# Designing a minibinder for a Pedobacter DUF3347 protein

How can a small helical protein cover a surface that is partly oily and partly polar? This site on a DUF3347 domain-containing protein from Pedobacter mixes methionines and tyrosines with amides and charged groups. Burying nonpolar surface is generally favorable, but burying a polar group without a partner carries a cost.

Target sequence: MKKILFVAFLFATQMVSAQDKSVKSGALNAYLQLKDQLVVSDSLAAKVSSAQLSKLLKDMPVKANHPDTLAKLNSAKAKIVKYAASLSKTGNINLQRQYFEGISAEIWPLVNKTKGSTLYLQRCPMTGVKWLSLSKEIKNPYYPKNMLGCGTVIATSN

Starting binder: SLNDMTPEEEQRRIEKMAAEWYAIAAHALPPSMSDEEKAEVFRKLAADHFAQMKKQELIRAEIDGN

Predicted structure:
């Protein structure tokens, strides 16, 4: 009885921790899919990926040692959820890119300390708009038709 | 407000933005493209972006409750 309850408690705490990592990893993956879909102008896939991003971010816990930092991260998360929900409701690629600008403006502090693959924060020097990538290669999701290569890496995770 | 601007002032702003963008990013266009062709790319991009900024002004008002 006591050993079964102790094992069940340890299992429950491990499951909660694994679910938190899965939600964060899933949210980042949905963002990266959305970015890549905007690079190829796939507005239908972008709707789906953005809906998933919004859903996963609502459930993503935010942790920080300082109350001011926690407040900033929660504010950033709330803005992304709102922009991603709006993106998921339109098939207009130009509106999707405008909402994606809002998402990308807020996401870096939420993911830049995630262990694993290096993330690259990239920026278009024309408009100052940003995005994340797993690759140093520049594929601009805002101007892919005319200015696919317009961007620079401005930061790395860690 | 961007939506209260005269067409003439709007066009002046578009041309200024296109010139600024050319200076920043013309090197990213193919070297085989003439300077005049490159300038036209940035004029079109700037005009499209200005139209999007006017729309963004309305979207922000709706989202922020302004």
């Amino acid at each position: 009885m006591k050993k079964i309850l102790f094992v069940a408690f340890l299992f429950a705490t491990q499951m909660v921790s694994a679910q938190d990592k899965s939600v964060k990893s899933g949210a980042l993956n949905a963002y990266l899919q959305l970015k890549d879909q905007l690079v190829v102008s796939d507005s239908l896939a972008a709707k789906v990926s953005s809906a998933q991003l919004s859903k996963l971010l609502k459930d993503m816990p935010v942790k920080a040692n300082h109350p001011d930092t926690l407040a900033k991260l929660n504010s950033a998360k709330a803005k992304i959820v709102k922009y991603a929900a709006s993106l998921s409701k339109t098939g207009n690629i130009n509106l999707q890119r405008q909402y994606f600008e809002g998402i990308s403006a807020e996401i870096w502090p939420l993911v830049n300390k995630t262990k694993g693959s290096t993330l690259y924060l990239q920026r278009c020097p024309m408009t100052g708009v940003k995005w994340l990538s797993l690759s140093k290669e520049i594929k601009n999701p805002y101007y892919p038709k005319n200015m696919l290569g317009c961007g620079t890496v401005i930061a790395t995770s860690n | 407000s961007l939506n209260d601007m005269t067409p003439e002032e709007e066009q002046r702003r578009i041309e200024k933005m296109a010139a600024e963008w050319y200076a920043i990013a013309a090197h990213a266009l193919p070297p085989s493209m003439s300077d005049e062709e490159k300038a036209e790319v940035f004029r079109k991009l700037a005009a499209d972006h200005f139209a999007q900024m006017k729309k963004q002004e309305l979207i922000r008002a709706e989202i922020d409750g302004n």

All structures and outcomes here come from computed predictions, not from measured affinities. Each trial is compared with the running best, initially the starting binder. Residues numbered up to 66 belong to the binder, and those from 79 onward belong to the target.

## Helix 2 and the target's helical face

Problem 1. Gln56, in the binder's second helix, only grazes the target's Gln98. What does Q56S do?

Solution. Predicted binding is unchanged, and Gln56 stays. Serine brushes Gln98 and Glu101, while a backbone hydrogen bond between Gln52 and Gln98 disappears. The glutamine seems to contribute little here.

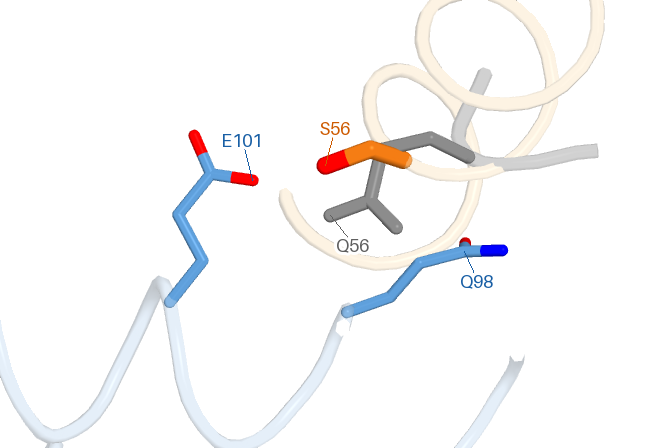
Q56S beside Gln98 and Glu101, with the old side chain gray, the new one orange and target residues blue. The close-ups each come from a single predicted structure, whose polar contacts are dashed; the discussion ignores those that don't recur across predictions.

Problem 2. Ile59 rests against the target's Tyr99. What follows from I59G?

Solution. The change is predicted to weaken binding, and the binder has no reliable placement. Glycine removes the nonpolar side chain and favors helices poorly, and either could matter.

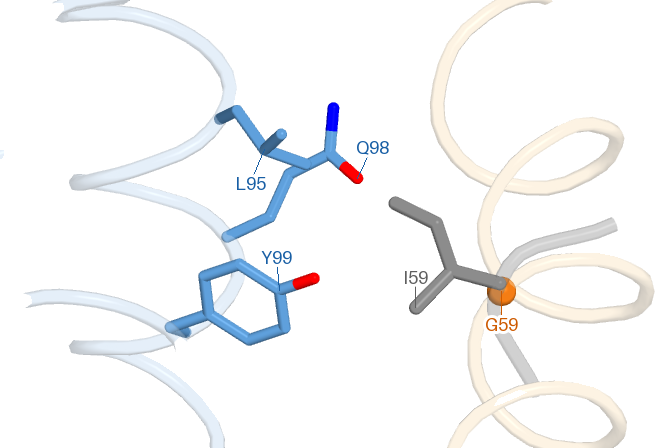
I59G near the target's Leu95, Gln98 and Tyr99.

## The target's loops and their border

Problem 3. Leu29, in the binder's loop, contacts the target's Met147, and Leu45 in helix 2 contacts Asn146. How does L29A/L45N fare?

Solution. Predicted binding is reduced, with no dependable bound structure. Both changes remove hydrophobic surface, a plausible cause, but their shares cannot be separated.

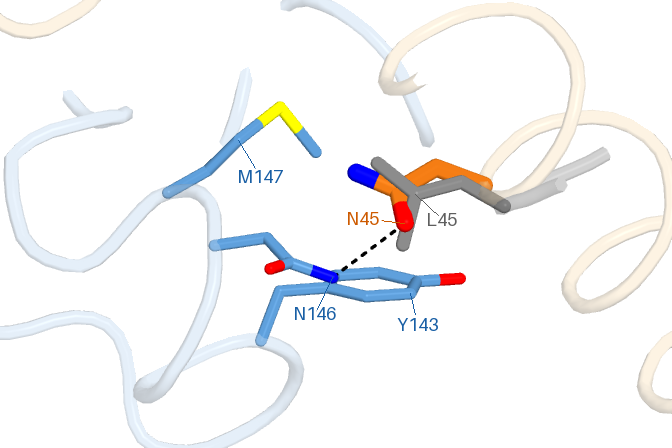
L45N near the target's Tyr143, Asn146 and Met147.

Problem 4. Trp21, in helix 1, lies against the target's Met126 and Thr127 and hydrogen-bonds to the Met126 backbone. What happens with W21F?

Solution. Predicted binding is improved, and this becomes the running best. Phenylalanine keeps both packing partners without the hydrogen bond, while Gln56 gains a hydrogen bond to Glu101. The smaller ring may let the binder settle more comfortably.

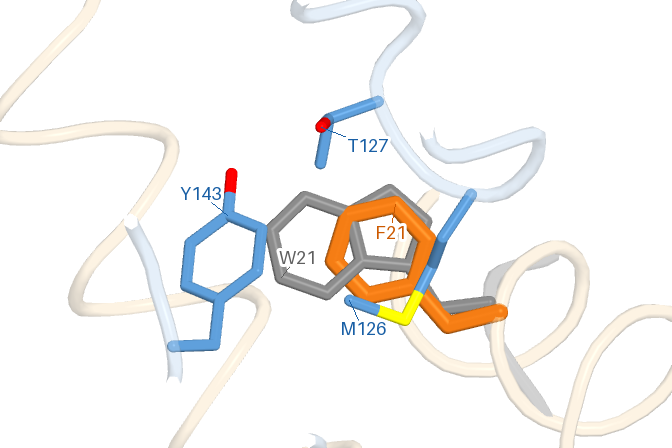
W21F with the target's Met126, Thr127 and Tyr143.

Problem 5. Phe21 now covers Met126 and Thr127, and Lys55 in helix 2 leans on the target's Gln98. What is the effect of F21L/K55Q?

Solution. The pair is predicted to weaken binding sharply, leaving the binder's position uncertain. Losing the flat aromatic face may be costly, though the change at 55 could also be responsible.

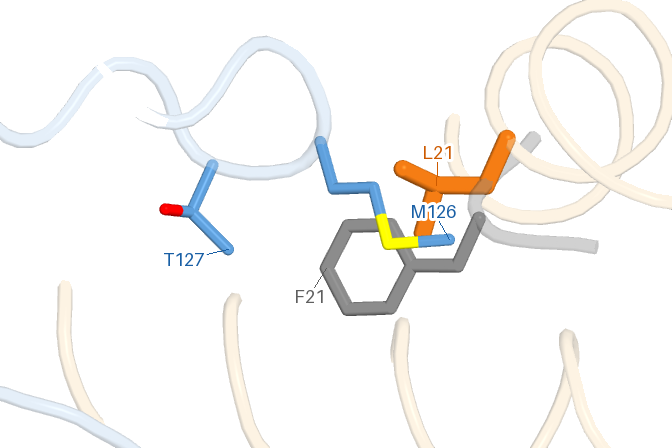
F21L beside the target's Met126 and Thr127.

Problem 6. Gln52 in helix 2 also sits against Gln98. What does Q52L bring?

Solution. Predicted binding is greatly reduced, and no convincing complex emerges. Leucine's side chain cannot form hydrogen bonds, which probably suits this polar neighborhood badly.

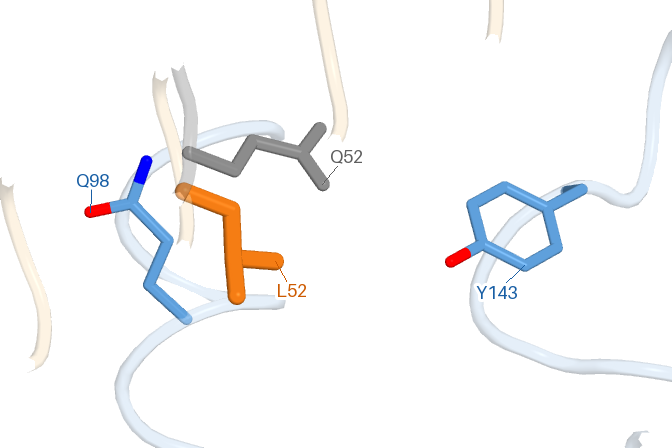
Q52L near the target's Gln98 and Tyr143.

Problem 7. Phe21 contacts Met126 and Thr127, while Ala25, a turn further along, skims Met126 and Met147. How does F21Y/A25L compare?

Solution. Predicted binding is reduced. Both new residues touch Met126, but Ile24 and Phe42 lose it, and Ile24 also leaves Pro125. Despite new contacts along helix 2, the combined bulk may crowd out useful packing.

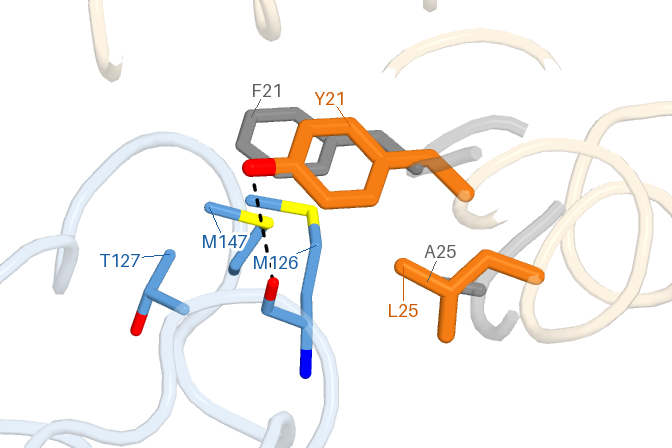
F21Y/A25L with the target's Met126, Thr127 and Met147.

## Around Gln98 and Glu101

Problem 8. With Phe21 in place, Gln56 hydrogen-bonds to the target's Gln98 and Glu101. What does Q56S do in this setting?

Solution. Predicted binding is essentially unchanged, so Gln56 remains. Serine forms a hydrogen bond to Gln98, and Val41 picks up Asn146. The bond to Glu101 appears dispensable.

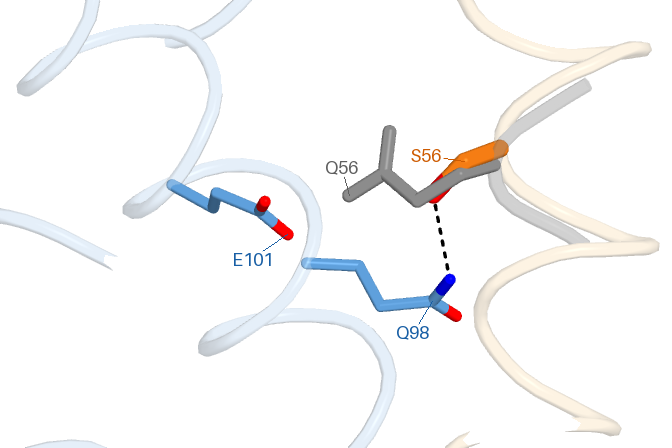
Q56S beside the target's Gln98 and Glu101.

Problem 9. Gln52 still rests on Gln98. What comes of Q52R?

Solution. This change is predicted to strengthen binding greatly and is carried forward. Arginine retains Gln98, adds a backbone hydrogen bond with it, lies against Tyr143 and forms a salt bridge with Glu101. Its long reach and flat, charged tip probably let it engage a target helix and loop together.

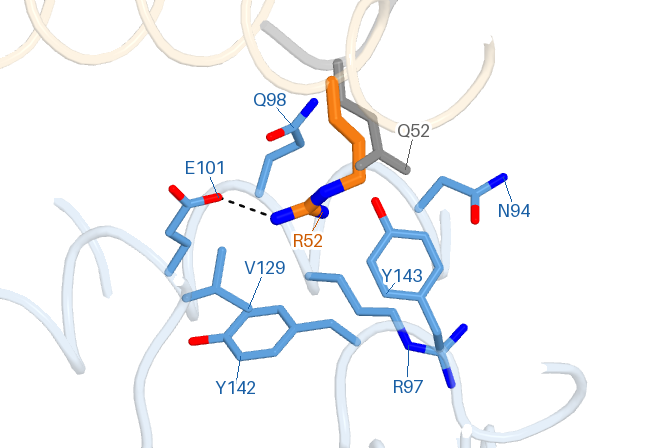
Q52R among target residues including Gln98, Glu101, Tyr142 and Tyr143.

## Along both binder helices

Problem 10. Ile24 in helix 1 touches the target's Met126, and Lys55 touches Gln98. What is the result of I24A/K55L?

Solution. Predicted binding is greatly reduced, and the binder cannot be placed with confidence. Alanine may leave Met126 poorly covered, but this trial alone cannot assign the loss to either change.

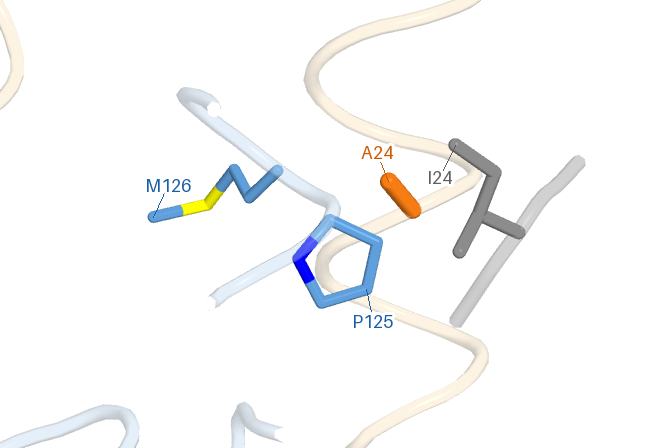
I24A near the target's Pro125 and Met126.

Problem 11. Val41 in helix 2 has no consistent target partner. What does V41L do?

Solution. Predicted binding is unchanged, and valine stays. Leucine just reaches Asn146, apparently too lightly to matter.

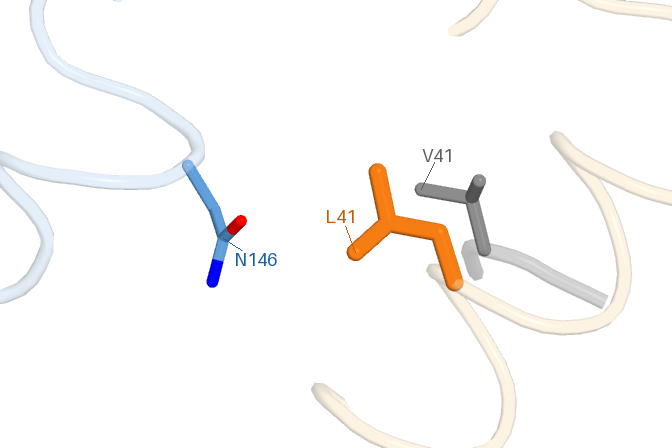
V41L beside the target's Asn146.

Problem 12. Ile59 nestles against the target's Tyr83, Gln98 and Tyr99, and its neighbor Arg60 forms a salt bridge with Glu101. How does I59T/R60K fare?

Solution. Together they are predicted to weaken binding substantially. Threonine keeps the tyrosines but loses Gln98, lysine only brushes Tyr83, and His49 loses a hydrogen bond to Tyr143. Thinner packing at 59 or the missing salt bridge could be the cause.

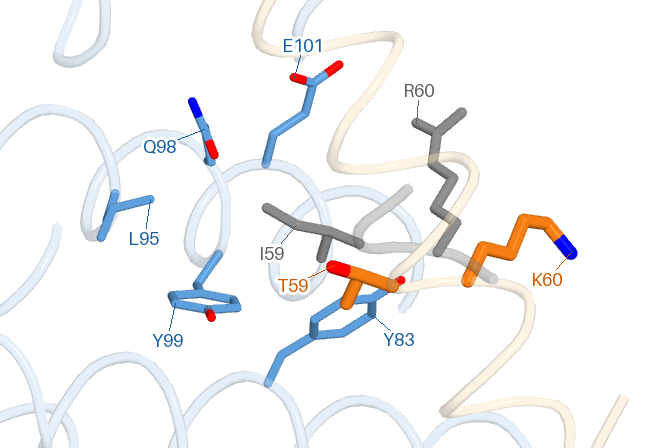
I59T/R60K with the target's Tyr83, Gln98, Tyr99 and Glu101.

Problem 13. His49 in helix 2 contacts the target's Thr127 and hydrogen-bonds to Tyr143, while Arg52 engages Gln98, Glu101 and Tyr143. What follows from H49I/R52S?

Solution. Predicted binding is reduced. Isoleucine keeps only Thr127, and serine hydrogen-bonds only with Gln98. Both positions let go of Tyr143, which may explain the combined loss.

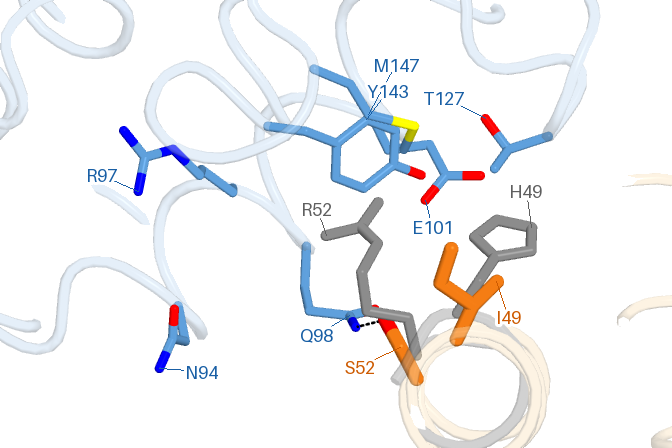
H49I/R52S with the target's Gln98, Glu101, Thr127 and Tyr143.

Problem 14. Arg60 pairs with Glu101. What does R60K do alone?

Solution. Predicted binding is about unchanged, and Arg60 is retained. Lysine again gives up the salt bridge and grazes Tyr83. That bridge therefore seems expendable, pointing to I59T as the main liability in trial 12.

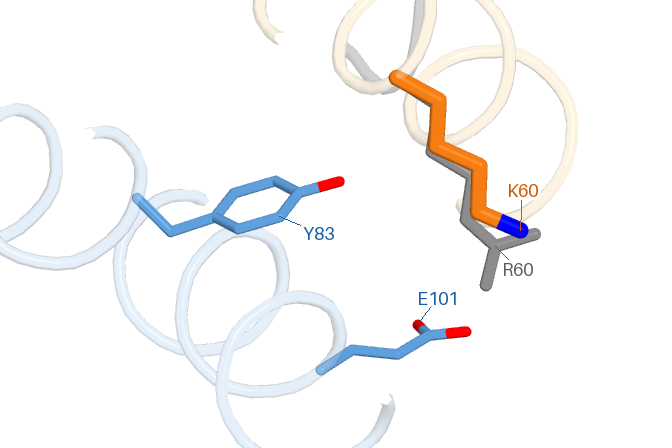
R60K near the target's Tyr83 and Glu101.

Problem 15. Arg52 spans Gln98, Glu101 and Tyr143. What is the effect of R52K?

Solution. The swap is predicted to weaken binding. Lysine holds Gln98 but loses the other two, and Leu45 leaves Asn146. Positive charge alone seems insufficient without arginine's broad, hydrogen-bonding tip.

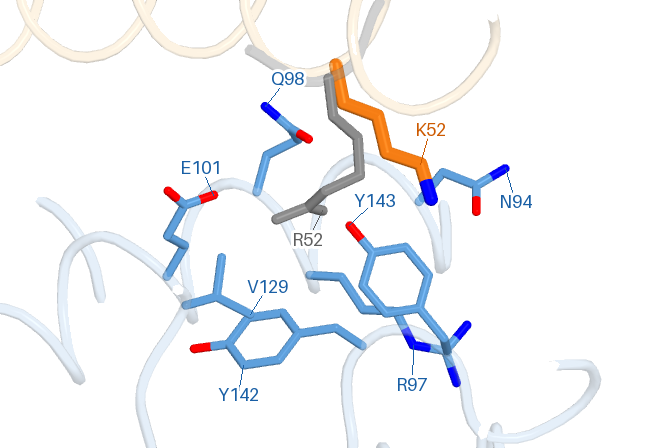
R52K among target residues including Gln98, Glu101 and Tyr143.

Problem 16. Ile63, near the end of helix 2, meets the target's Lys79, Lys82 and Tyr83. What happens with I63L?

Solution. Predicted binding is sharply reduced. Leucine retains only Tyr83, and neighboring Asp64 loses its salt bridge with Lys79. The two side chains are isomers, so the branching pattern probably determines the fit.

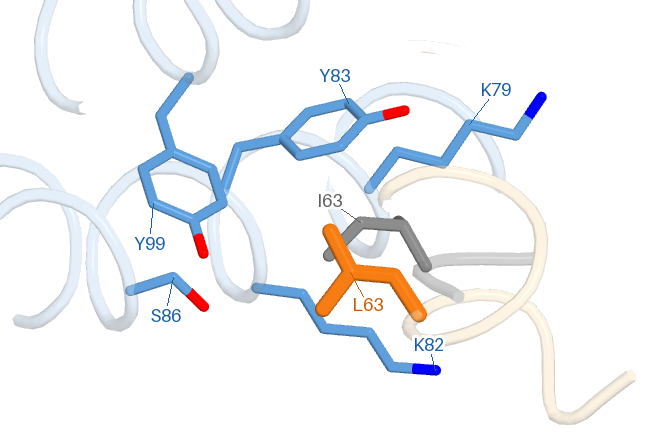
I63L with the target's Lys79, Lys82 and Tyr83.

Problem 17. Ala28 in helix 1 makes no regular target contact, and Lys55 lies on Gln98. How does A28M/K55L compare?

Solution. Predicted binding is improved, and both changes enter the running best. Methionine reaches Met147, Gly149 and Cys150, while leucine keeps Gln98. Arg52 trades its salt bridge for a hydrogen bond to the Tyr142 backbone. The added loop coverage is a plausible benefit, though neither change is tested alone. Since Leu55 is tolerated here, I24A becomes the likelier cause in trial 10.

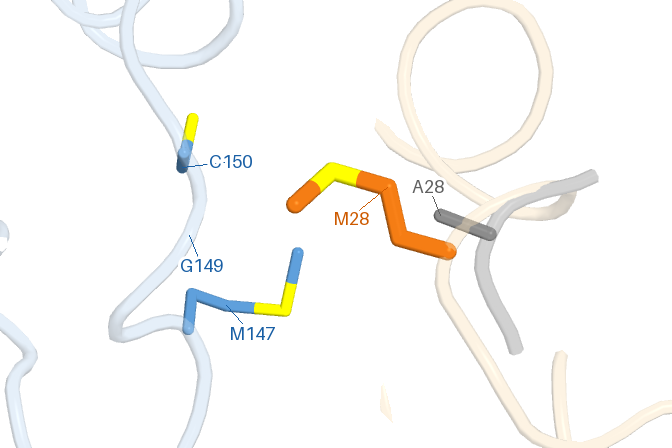
A28M against the target's Met147, Gly149 and Cys150.

Problem 18. Gln56 now rests against the target's Glu101. What does Q56H do?

Solution. Predicted binding is reduced, so glutamine stays. Histidine keeps Glu101 and adds a hydrogen bond to Gln98, but Arg52 comes close to the target's Arg97. Repulsion between those positive charges may outweigh the added contacts.

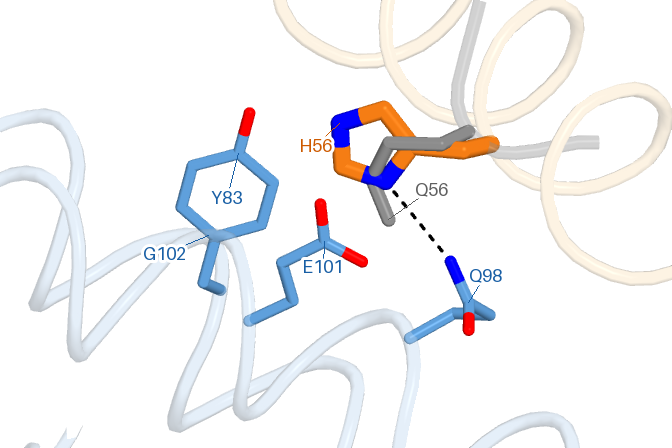
Q56H with the target's Tyr83, Gln98, Glu101 and Gly102.

## The whole interface

The best design, from trial 17, carries W21F/A28M/Q52R/K55L. Its predicted binding is greatly improved over the start, and its interface is modelled with confidence.

Final binder: SLNDMTPEEEQRRIEKMAAEFYAIAAHMLPPSMSDEEKAEVFRKLAADHFARMKLQELIRAEIDGN

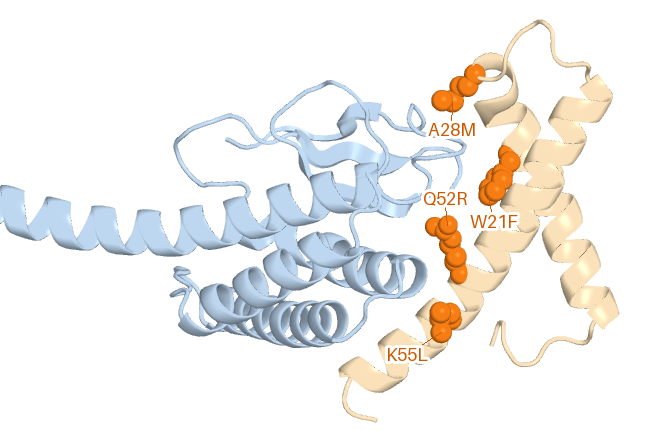
The final complex, with the target pale blue, the binder pale orange and side chains that differ from the start as orange spheres.

At the target's loops, the predictions favor well-fitted nonpolar coverage. The binder's Phe21, Ile24, Ala25 and Phe42 surround Met126, while Met28 and Leu45 cover the Met147 region. Phenylalanine is preferred to tryptophan at 21. Paired changes caution against either trimming this cluster or crowding it.

In the middle, the predictions favor long, polar arginine at 52 over glutamine, leucine or lysine. It shares the target's Tyr143 with His49, and that engagement persists in the final design while its salt bridge does not. Position 55 accepts leucine, 56 tolerates serine but fares worse with histidine, and 41 and 60 tolerate the conservative swaps tried.

On the target's helical face, the predictions favor isoleucine at both 59 and 63, against Tyr83, Tyr99 and Lys82, with Asp64 pairing with Lys79 alongside. They argue against a small or polar residue at 59, and against even leucine at 63.